# Nanobody substitutions at a helical site on a bacterial endonuclease III domain

A tyrosine on the N-terminal helix of the target, a bacterial endonuclease III domain-containing protein, offers a binder both an aromatic surface and a hydrogen-bonding group. The site around it mixes hydrophobic side chains, loops and acidic residues.

Target sequence: MQIRLVEIYQRLLSHYGPQGWWPGDGAFEIAVGAILTQNTSWKNAEAAILRLKEAGVLSPLRMRQLPMAELAELIRPSGYYRVKAERMHRFLSFLEERYRLDLEAMLSRPLKQIREELLAVKGIGPETADSILLYAGGHPIFVVDAYTKRIFARHGLVREGCSYSELQDLAMGSLPREAGLFNEYHALLVRLGKERCRRTPRCSGCVLQYLLDRPAGG

Starting nanobody: QVQLVETGGGLVQPGGSLRLSCTASGFTVSDSWMYWVRQAPGKGLEWLSEIISRSDFTSYADSVKGRFTISRDNAKNTLYLQMNSLQPDDTAVYFCAKIQMKHGSFGGRYDYWGQGTQVTVSS

Predicted structure:
Amino acid sequence: MQIRLVEIYQRLLSHYGPQGWWPGDGAFEIAVGAILTQNTSWKNAEAAILRLKEAGVLSPLRMRQLPMAELAELIRPSGYYRVKAERMHRFLSFLEERYRLDLEAMLSRPLKQIREELLAVKGIGPETADSILLYAGGHPIFVVDAYTKRIFARHGLVREGCSYSELQDLAMGSLPREAGLFNEYHALLVRLGKERCRRTPRCSGCVLQYLLDRPAGG
Amino acid sequence: QVQLVETGGGLVQPGGSLRLSCTASGFTVSDSWMYWVRQAPGKGLEWLSEIISRSDFTSYADSVKGRFTISRDNAKNTLYLQMNSLQPDDTAVYFCAKIQMKHGSFGGRYDYWGQGTQVTVSS
Repeated sequence: MQIRLVEIYQRLLSHYGPQGWWPGDGAFEIAVGAILTQNTSWKNAEAAILRLKEAGVLSPLRMRQLPMAELAELIRPSGYYRVKAERMHRFLSFLEERYRLDLEAMLSRPLKQIREELLAVKGIGPETADSILLYAGGHPIFVVDAYTKRIFARHGLVREGCSYSELQDLAMGSLPREAGLFNEYHALLVRLGKERCRRTPRCSGCVLQYLLDRPAGG
Repeated sequence: QVQLVETGGGLVQPGGSLRLSCTASGFTVSDSWMYWVRQAPGKGLEWLSEIISRSDFTSYADSVKGRFTISRDNAKNTLYLQMNSLQPDDTAVYFCAKIQMKHGSFGGRYDYWGQGTQVTVSS
């Protein structure tokens, strides 16, 4: 298993090169981006972030003070904007109650503690929580998304229908625990998933095509 | 203060070899995620190879795989790039770099670069 996951990383990196994820100015913008990108494209989340910047409210204090209706309007480009405004308000309320709106203080806590607290916030699931922890906090946690599940299932590394935690445990148990590795691996898997390993796969010319002739042993 | 100094560049004939050195100060090479890039005349930056922190895990771009080898010497706090079978299109300024993953308000990835060393492959 370790050798196979490592080989996949090396092949993706050799072919696509470094991806430079996650774009954003500091931890709060990255955390906001992770919430806004739920069920939408990054382009749409980025447009919403730009509107928040232009309005001067992209900070914990300013955004916490913003009426929910105004927040919803500013983030409209991200889609599901009323639900996302509620989720953002819950995140900020949690941050205020537990950390006095100090995101750096939160991200400096032990990984397991922060993760449990973030997952308790209604509307923040494992993928969003782990994205904040990895990309904003620099914690060595593997982010799983639909591309990760699809690619790993198609190459026999996991069963179809594998849970988020099962796939995360496999990756983190098989790879060196390095935030930089997990950062780049996640970005490379998204790149492959968008270009080749779509719902209808385009395996011709895929950098991982060689694995289709090598049944996974782990 | 993080500093990286590349040495070992120079003029070499096609088919020749060079070993580049990247001497580090302000951090420990064995604990660091580091890589080599190059910039050929009039071209953009090309990533060549990386070595991941304590695991000594290495990866290479397709353009140099099998010809270049990344390594490090912990006693000298130095990163190396062994370059074999050099060809004229390997002519470039070569840089080493260190990746720093920061936490908190300034979270994200930061890259620190050396000044570069010129490699010229010409008959």

All structures here are generated by a model, and all effects on binding are predicted from them rather than measured. Numbering is sequential along each chain and follows no antibody scheme.

At the start, binder E50 hydrogen-bonds to that tyrosine, target Y9, and binder F57 lies against it. Framework W47 covers target L13 and P18, while CDR3 reaches target E104 and E184. Each mutant is made from the template, the best design so far, and compared with it. Substitutions always refer to the binder.

## W33→E, S53→R and F57→N

W33 in CDR1 rests on target G180 and E184. In CDR2, S53 grazes target E178, and F57 covers target V6, Y9 and Q10. With all three replaced, the mutant is predicted to bind far worse and has no reliable pose. Losing two aromatic side chains is a plausible cause, although the individual effects cannot be separated.

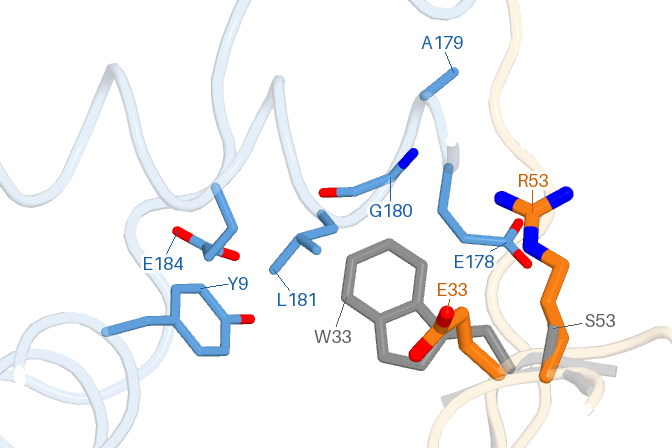
S53→R and W33→E overlaid on the template pose near target E178, G180 and E184, with old side chains gray, new ones orange and target residues blue. Only one of the repeated predictions is pictured each time, with dashes for its possible hydrogen bonds; the text counts only contacts that most of the models share.

## F57→H

Histidine replaces the phenyl ring lying on target V6, Y9 and Q10. Predicted binding is far worse, and the model cannot place the nanobody with confidence. Histidine keeps a ring but is more polar, which suggests that this patch needs hydrophobic cover.

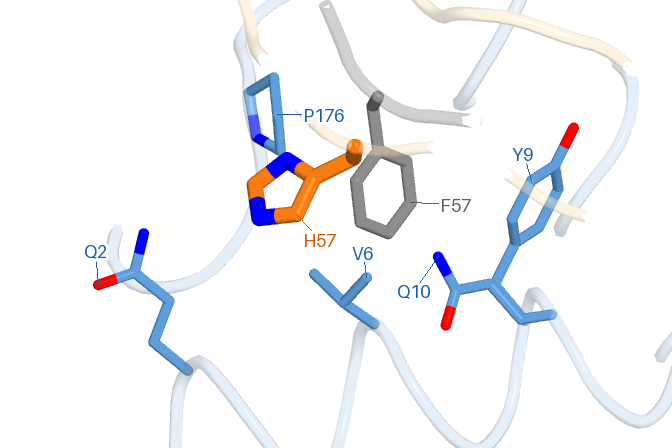
F57→H beside target V6, Y9 and Q10.

## T58→N and S59→F

In CDR2, the T58 backbone hydrogen-bonds to target Q10, and S59 brushes target Y9, Q10 and L13. This mutant is predicted to bind about as well as the template and is not kept. F59 packs against those same residues, but the backbone bond disappears and binder F57 leaves target Q10. The gains and losses may cancel.

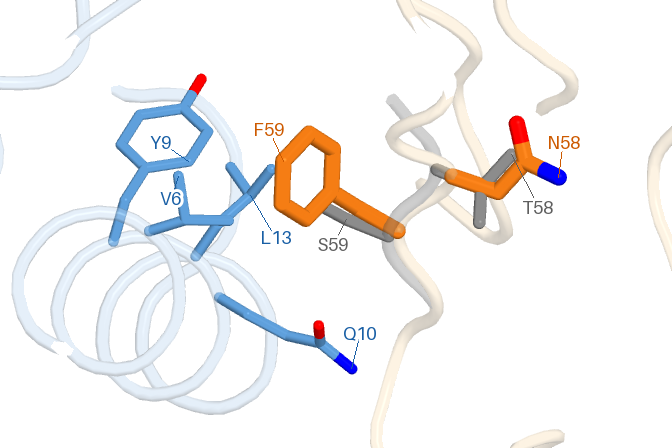
S59→F and T58→N near target Y9, Q10 and L13.

## K102→R and G107→S

Both CDR3 positions make only marginal contact, K102 with target A136, G137 and G138, and G107 with target G26, A27, I30 and A136. The mutant is predicted to bind better and becomes the template.

R102 forms a salt bridge with target E104, while S107 only skims target D25. The pose shifts, bringing binder Y35, F57 and K65 to target P18, P176 and S14, respectively. Binder R109 loses its salt bridge to target E184, and binder H103 leaves target G137. The new charge pair may drive the gain, but neither substitution is tested alone.

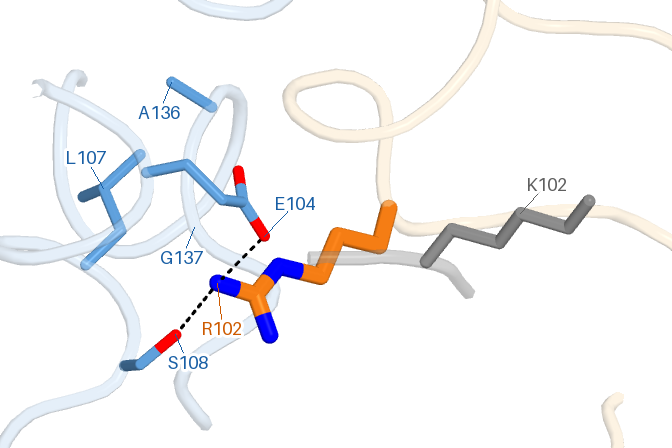
K102→R with target E104, A136 and G137.

## R54→L, H103→R and F106→Y

R54 in CDR2 lightly contacts target E178. In CDR3, H103 now has no steady partner, and F106 just reaches target G26. Together the substitutions give a nanobody predicted to bind worse.

R103 pairs with target E104 and hydrogen-bonds to target L107 and S108, and Y106 meets target W21 and N183. However, the pose moves, and binder W33, Y35 and I52 lose their packing on target E184, P18 and L181, respectively. The new contacts apparently fail to repay those losses.

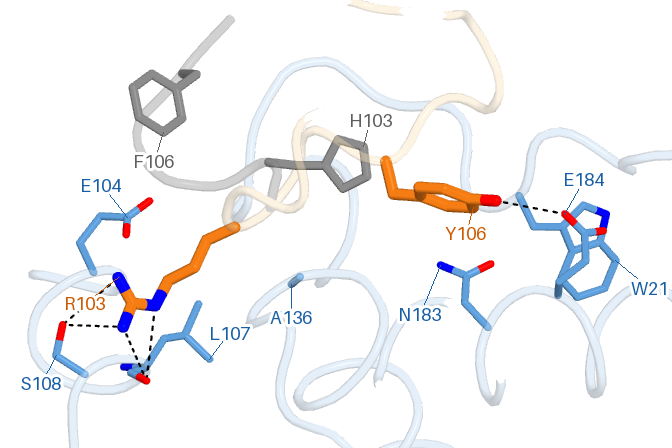
H103→R and F106→Y among target W21, E104, L107, S108 and N183.

## H103→R

Here arginine replaces the unengaged H103 with no other change. The prediction is again for worse binding. R103 only grazes the region around target E104. A shifted pose restores the salt bridge from binder R109 to target E184, but separates binder Y35 from target P18 and binder M101 from target G180. In both mutants carrying it, R103 may favor a less well-packed orientation.

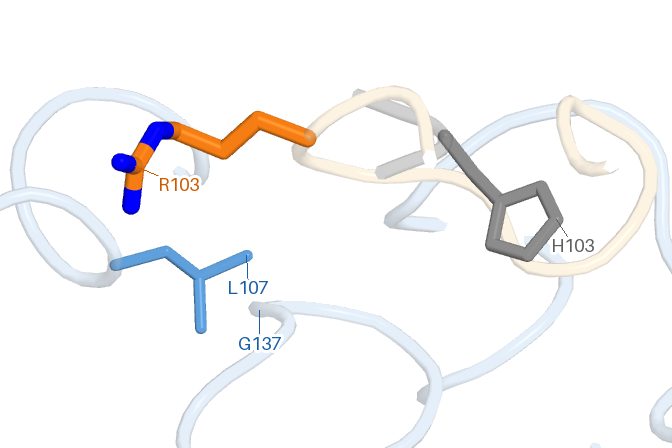
H103→R near target L107 and G137, with the template overlaid on the mutant pose.

## R54→L

This substitution alone removes the positive charge that sits loosely beside target E178. The mutant is predicted to bind worse. L54 remains just as peripheral, and binder K65 loses its hydrogen bond to target S14. Weaker electrostatic attraction could matter in this template, but the local contacts offer no clear explanation.

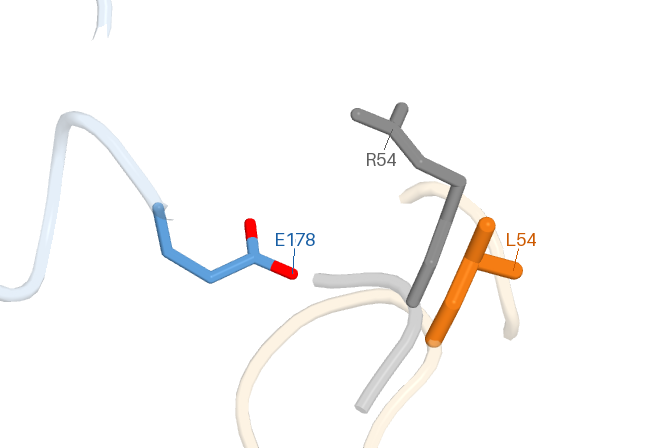
R54→L next to target E178.

## I52→L

I52 in CDR2 sits against target E178 and L181. With leucine there, the nanobody is predicted to bind worse, and no dependable pose emerges. Leucine has the same size but branches one carbon farther from the backbone, a shape that may fit poorly among the current neighbors.

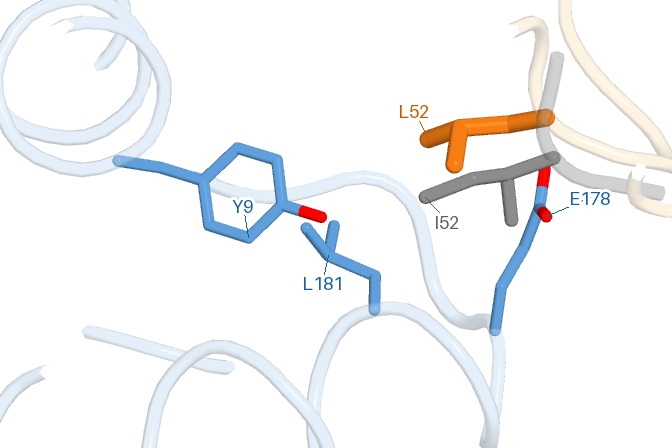
I52→L near target Y9, E178 and L181.

## E50→K and R102→H

E50 hydrogen-bonds to target Y9 and contacts target L13, while R102 pairs with target E104. Replacing both makes predicted binding far worse and leaves the placement uncertain. Lysine cannot accept a hydrogen bond as glutamate does, and histidine is mostly neutral, so either change could be responsible.

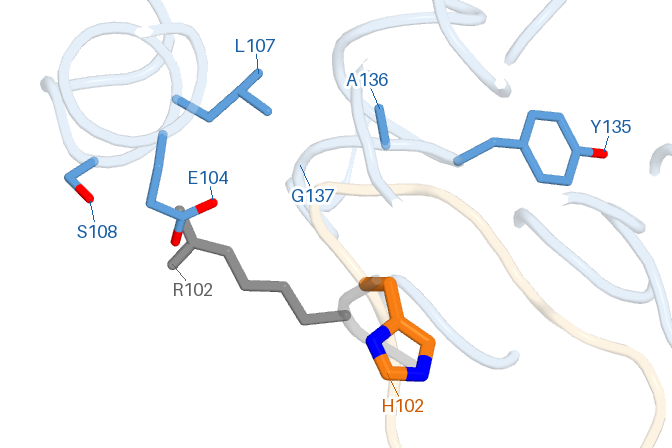
R102→H overlaid on the template pose near target E104, Y135 and A136.

## S55→R

S55 in CDR2 lies at the edge of target P176 and E178. The arginine mutant is predicted to bind far worse, with no convincing docked arrangement. Despite the nearby negative charge, there may be too little room beside this target loop for so long a side chain.

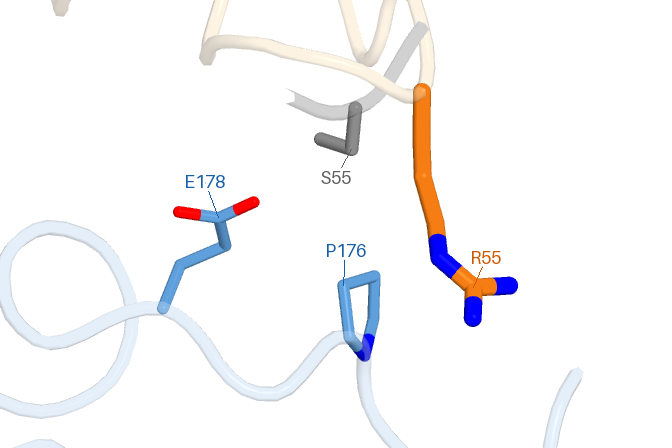
S55→R beside target P176 and E178.

## R102→Y, S105→N and R109→I

In CDR3, R102 and S105 both engage target E104, and R109 rests on target G20 and W22. Predicted binding is essentially unchanged, and the template stays.

Y102 brushes target I30 and Y135, N105 skims target G20 and P23, and I109 has no stable contact. Binder M101 gains packing on target A179, while binder K65 loses its bond to target S14. The salt bridge to target E104 therefore appears dispensable, at least in this combination.

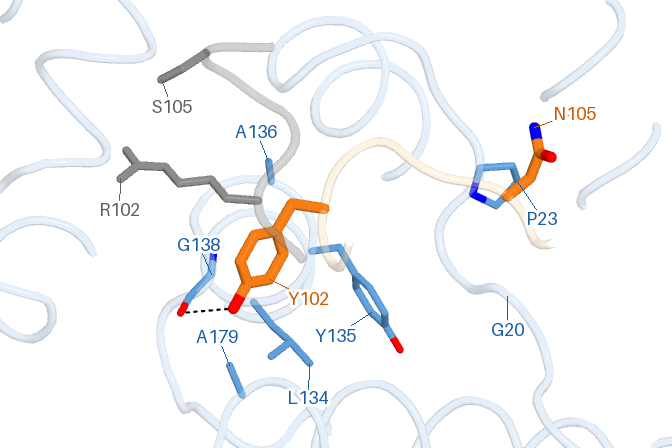
R102→Y and S105→N with target G20, P23 and Y135.

## F57→G, S59→L and R102→E

In this template F57 spans target V6, Y9, Q10, P176 and L181. S59 lies loosely along the target's N-terminal helix, and R102 pairs with target E104. The triple mutant is predicted to bind far worse and cannot be positioned reliably. Glycine removes the hydrophobic cover and glutamate may repel target E104, though no single substitution can be blamed.

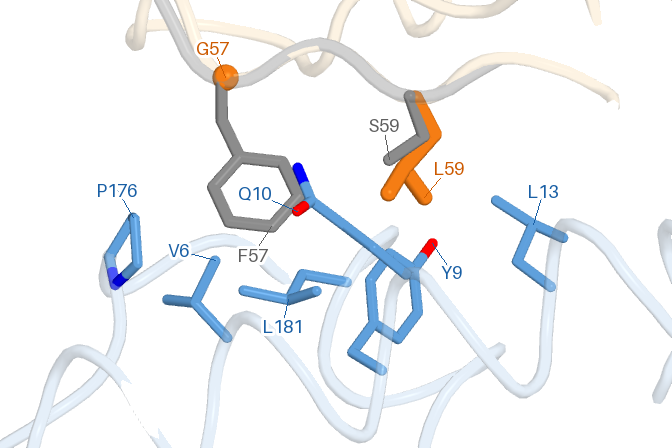
F57→G and S59→L overlaid on the template pose near target V6, Y9, Q10 and L13.

## I52→Y and S59→I

I52 contacts target E178 and L181, whereas S59 only approaches target Y9, Q10 and L13. Enlarging both yields far worse predicted binding and no trustworthy pose. Since position 59 accepts phenylalanine in an earlier mutant, crowding by Y52 is the likelier, though unproven, cause.

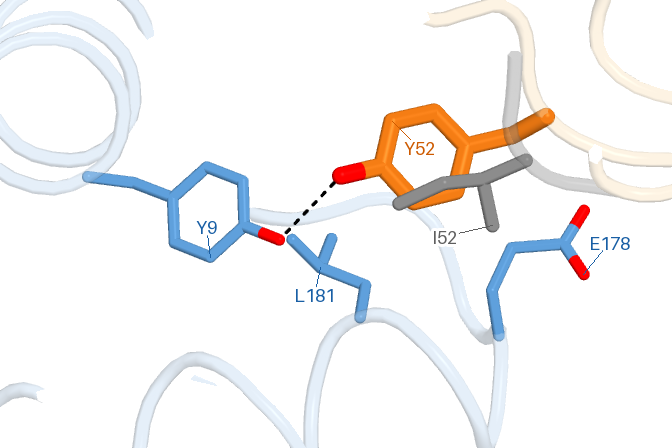
I52→Y near target Y9, E178 and L181.

## I52→L, R54→L and F57→L

Three CDR2 residues become leucine: I52 on target E178 and L181, R54 at the fringe of target E178, and F57 between the target's N-terminal helix and its P176 and L181. This mutant is predicted to bind better and is carried forward as the template.

L52 keeps the contacts of isoleucine, and L57 retains packing on target V6. L54 now lies against target E178, which also hydrogen-bonds to the backbone of binder S53 and L54 and to binder S55. S55 additionally packs against target P176.

I52→L and R54→L are each unfavorable alone, so their effects depend on context. The smaller, still hydrophobic L57 may let the loop settle around target E178, but F57→L is not tested separately.

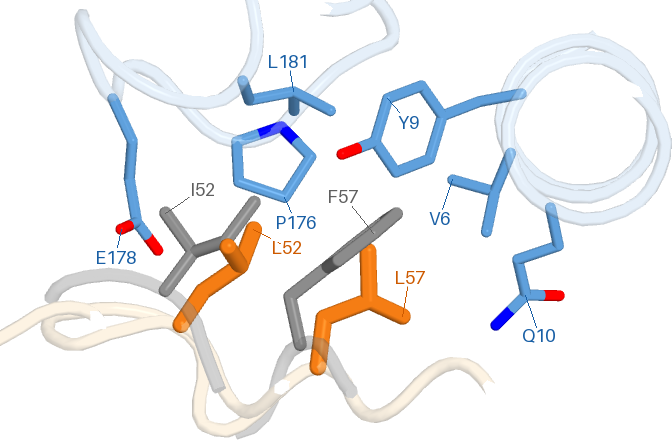
F57→L and I52→L among target V6, Y9, P176, E178 and L181.

## Y110→M

Y110 in CDR3 has no persistent contact with the target. With methionine in its place, the nanobody is predicted to bind better, and the substitution is kept. M110 has no persistent contact either, so the contacts do not explain the gain. An indirect effect on CDR3 shape is possible.

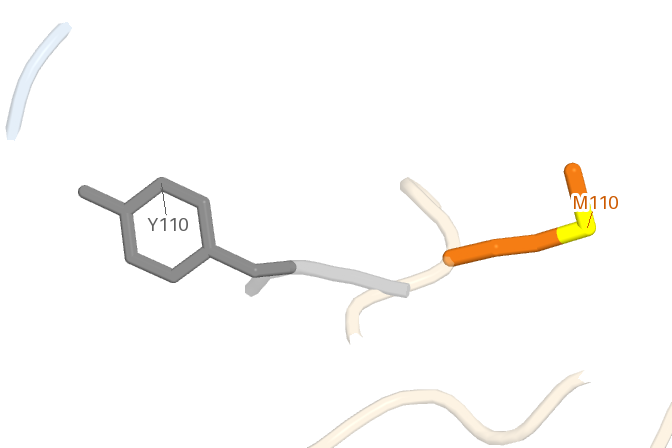
Y110→M with the template overlaid on the mutant pose and no target residue close enough to draw.

## The resulting design and what the predictions favor

The best design carries I52→L, R54→L, F57→L, K102→R, G107→S and Y110→M. It is predicted to bind far better than the starting nanobody, and its interface is modeled with confidence.

Final sequence: QVQLVETGGGLVQPGGSLRLSCTASGFTVSDSWMYWVRQAPGKGLEWLSEILSLSDLTSYADSVKGRFTISRDNAKNTLYLQMNSLQPDDTAVYFCAKIQMRHGSFSGRMDYWGQGTQVTVSS

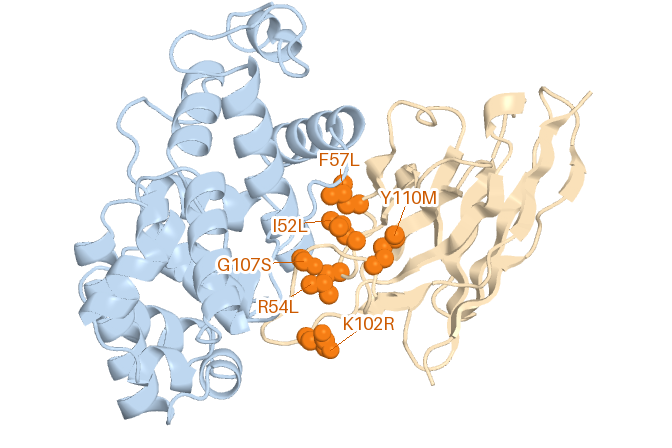
The final complex, with the target pale blue, the binder pale orange and side chains that differ from the start as orange spheres.

The predictions favor an interface carried largely by CDR2 and the adjoining framework. Along the target's N-terminal helix, they favor a hydrogen-bond acceptor at binder position 50 for target Y9 and a hydrophobic side chain at 57 for target V6 and Y9. Binder W47 covers target L13 and P18, and the backbone of binder T58, Y60 and D62 bonds to target Q10 or S14. Across the site, binder W33 rests on target G180, an aliphatic residue at 52 meets target L181, and binder residues 53 to 55 hold target E178 through backbone and serine hydrogen bonds.

CDR3 appears more tolerant of side-chain changes. In the final model, binder G104, S105 and F106 bond backbone to backbone with target Y135 or A136, and the salt bridge from binder R102 is no longer among the main contacts.

The predictions disfavor arginine at binder positions 55 and 103 and histidine at 57. On the weaker evidence of combined substitutions, they also disfavor asparagine or glycine at 57, tyrosine at 52, lysine at 50 and glutamate at 33. Overall, they favor a compact CDR2 of hydrophobic residues and small hydrogen-bonding ones, with positions 52, 54 and 57 chosen together.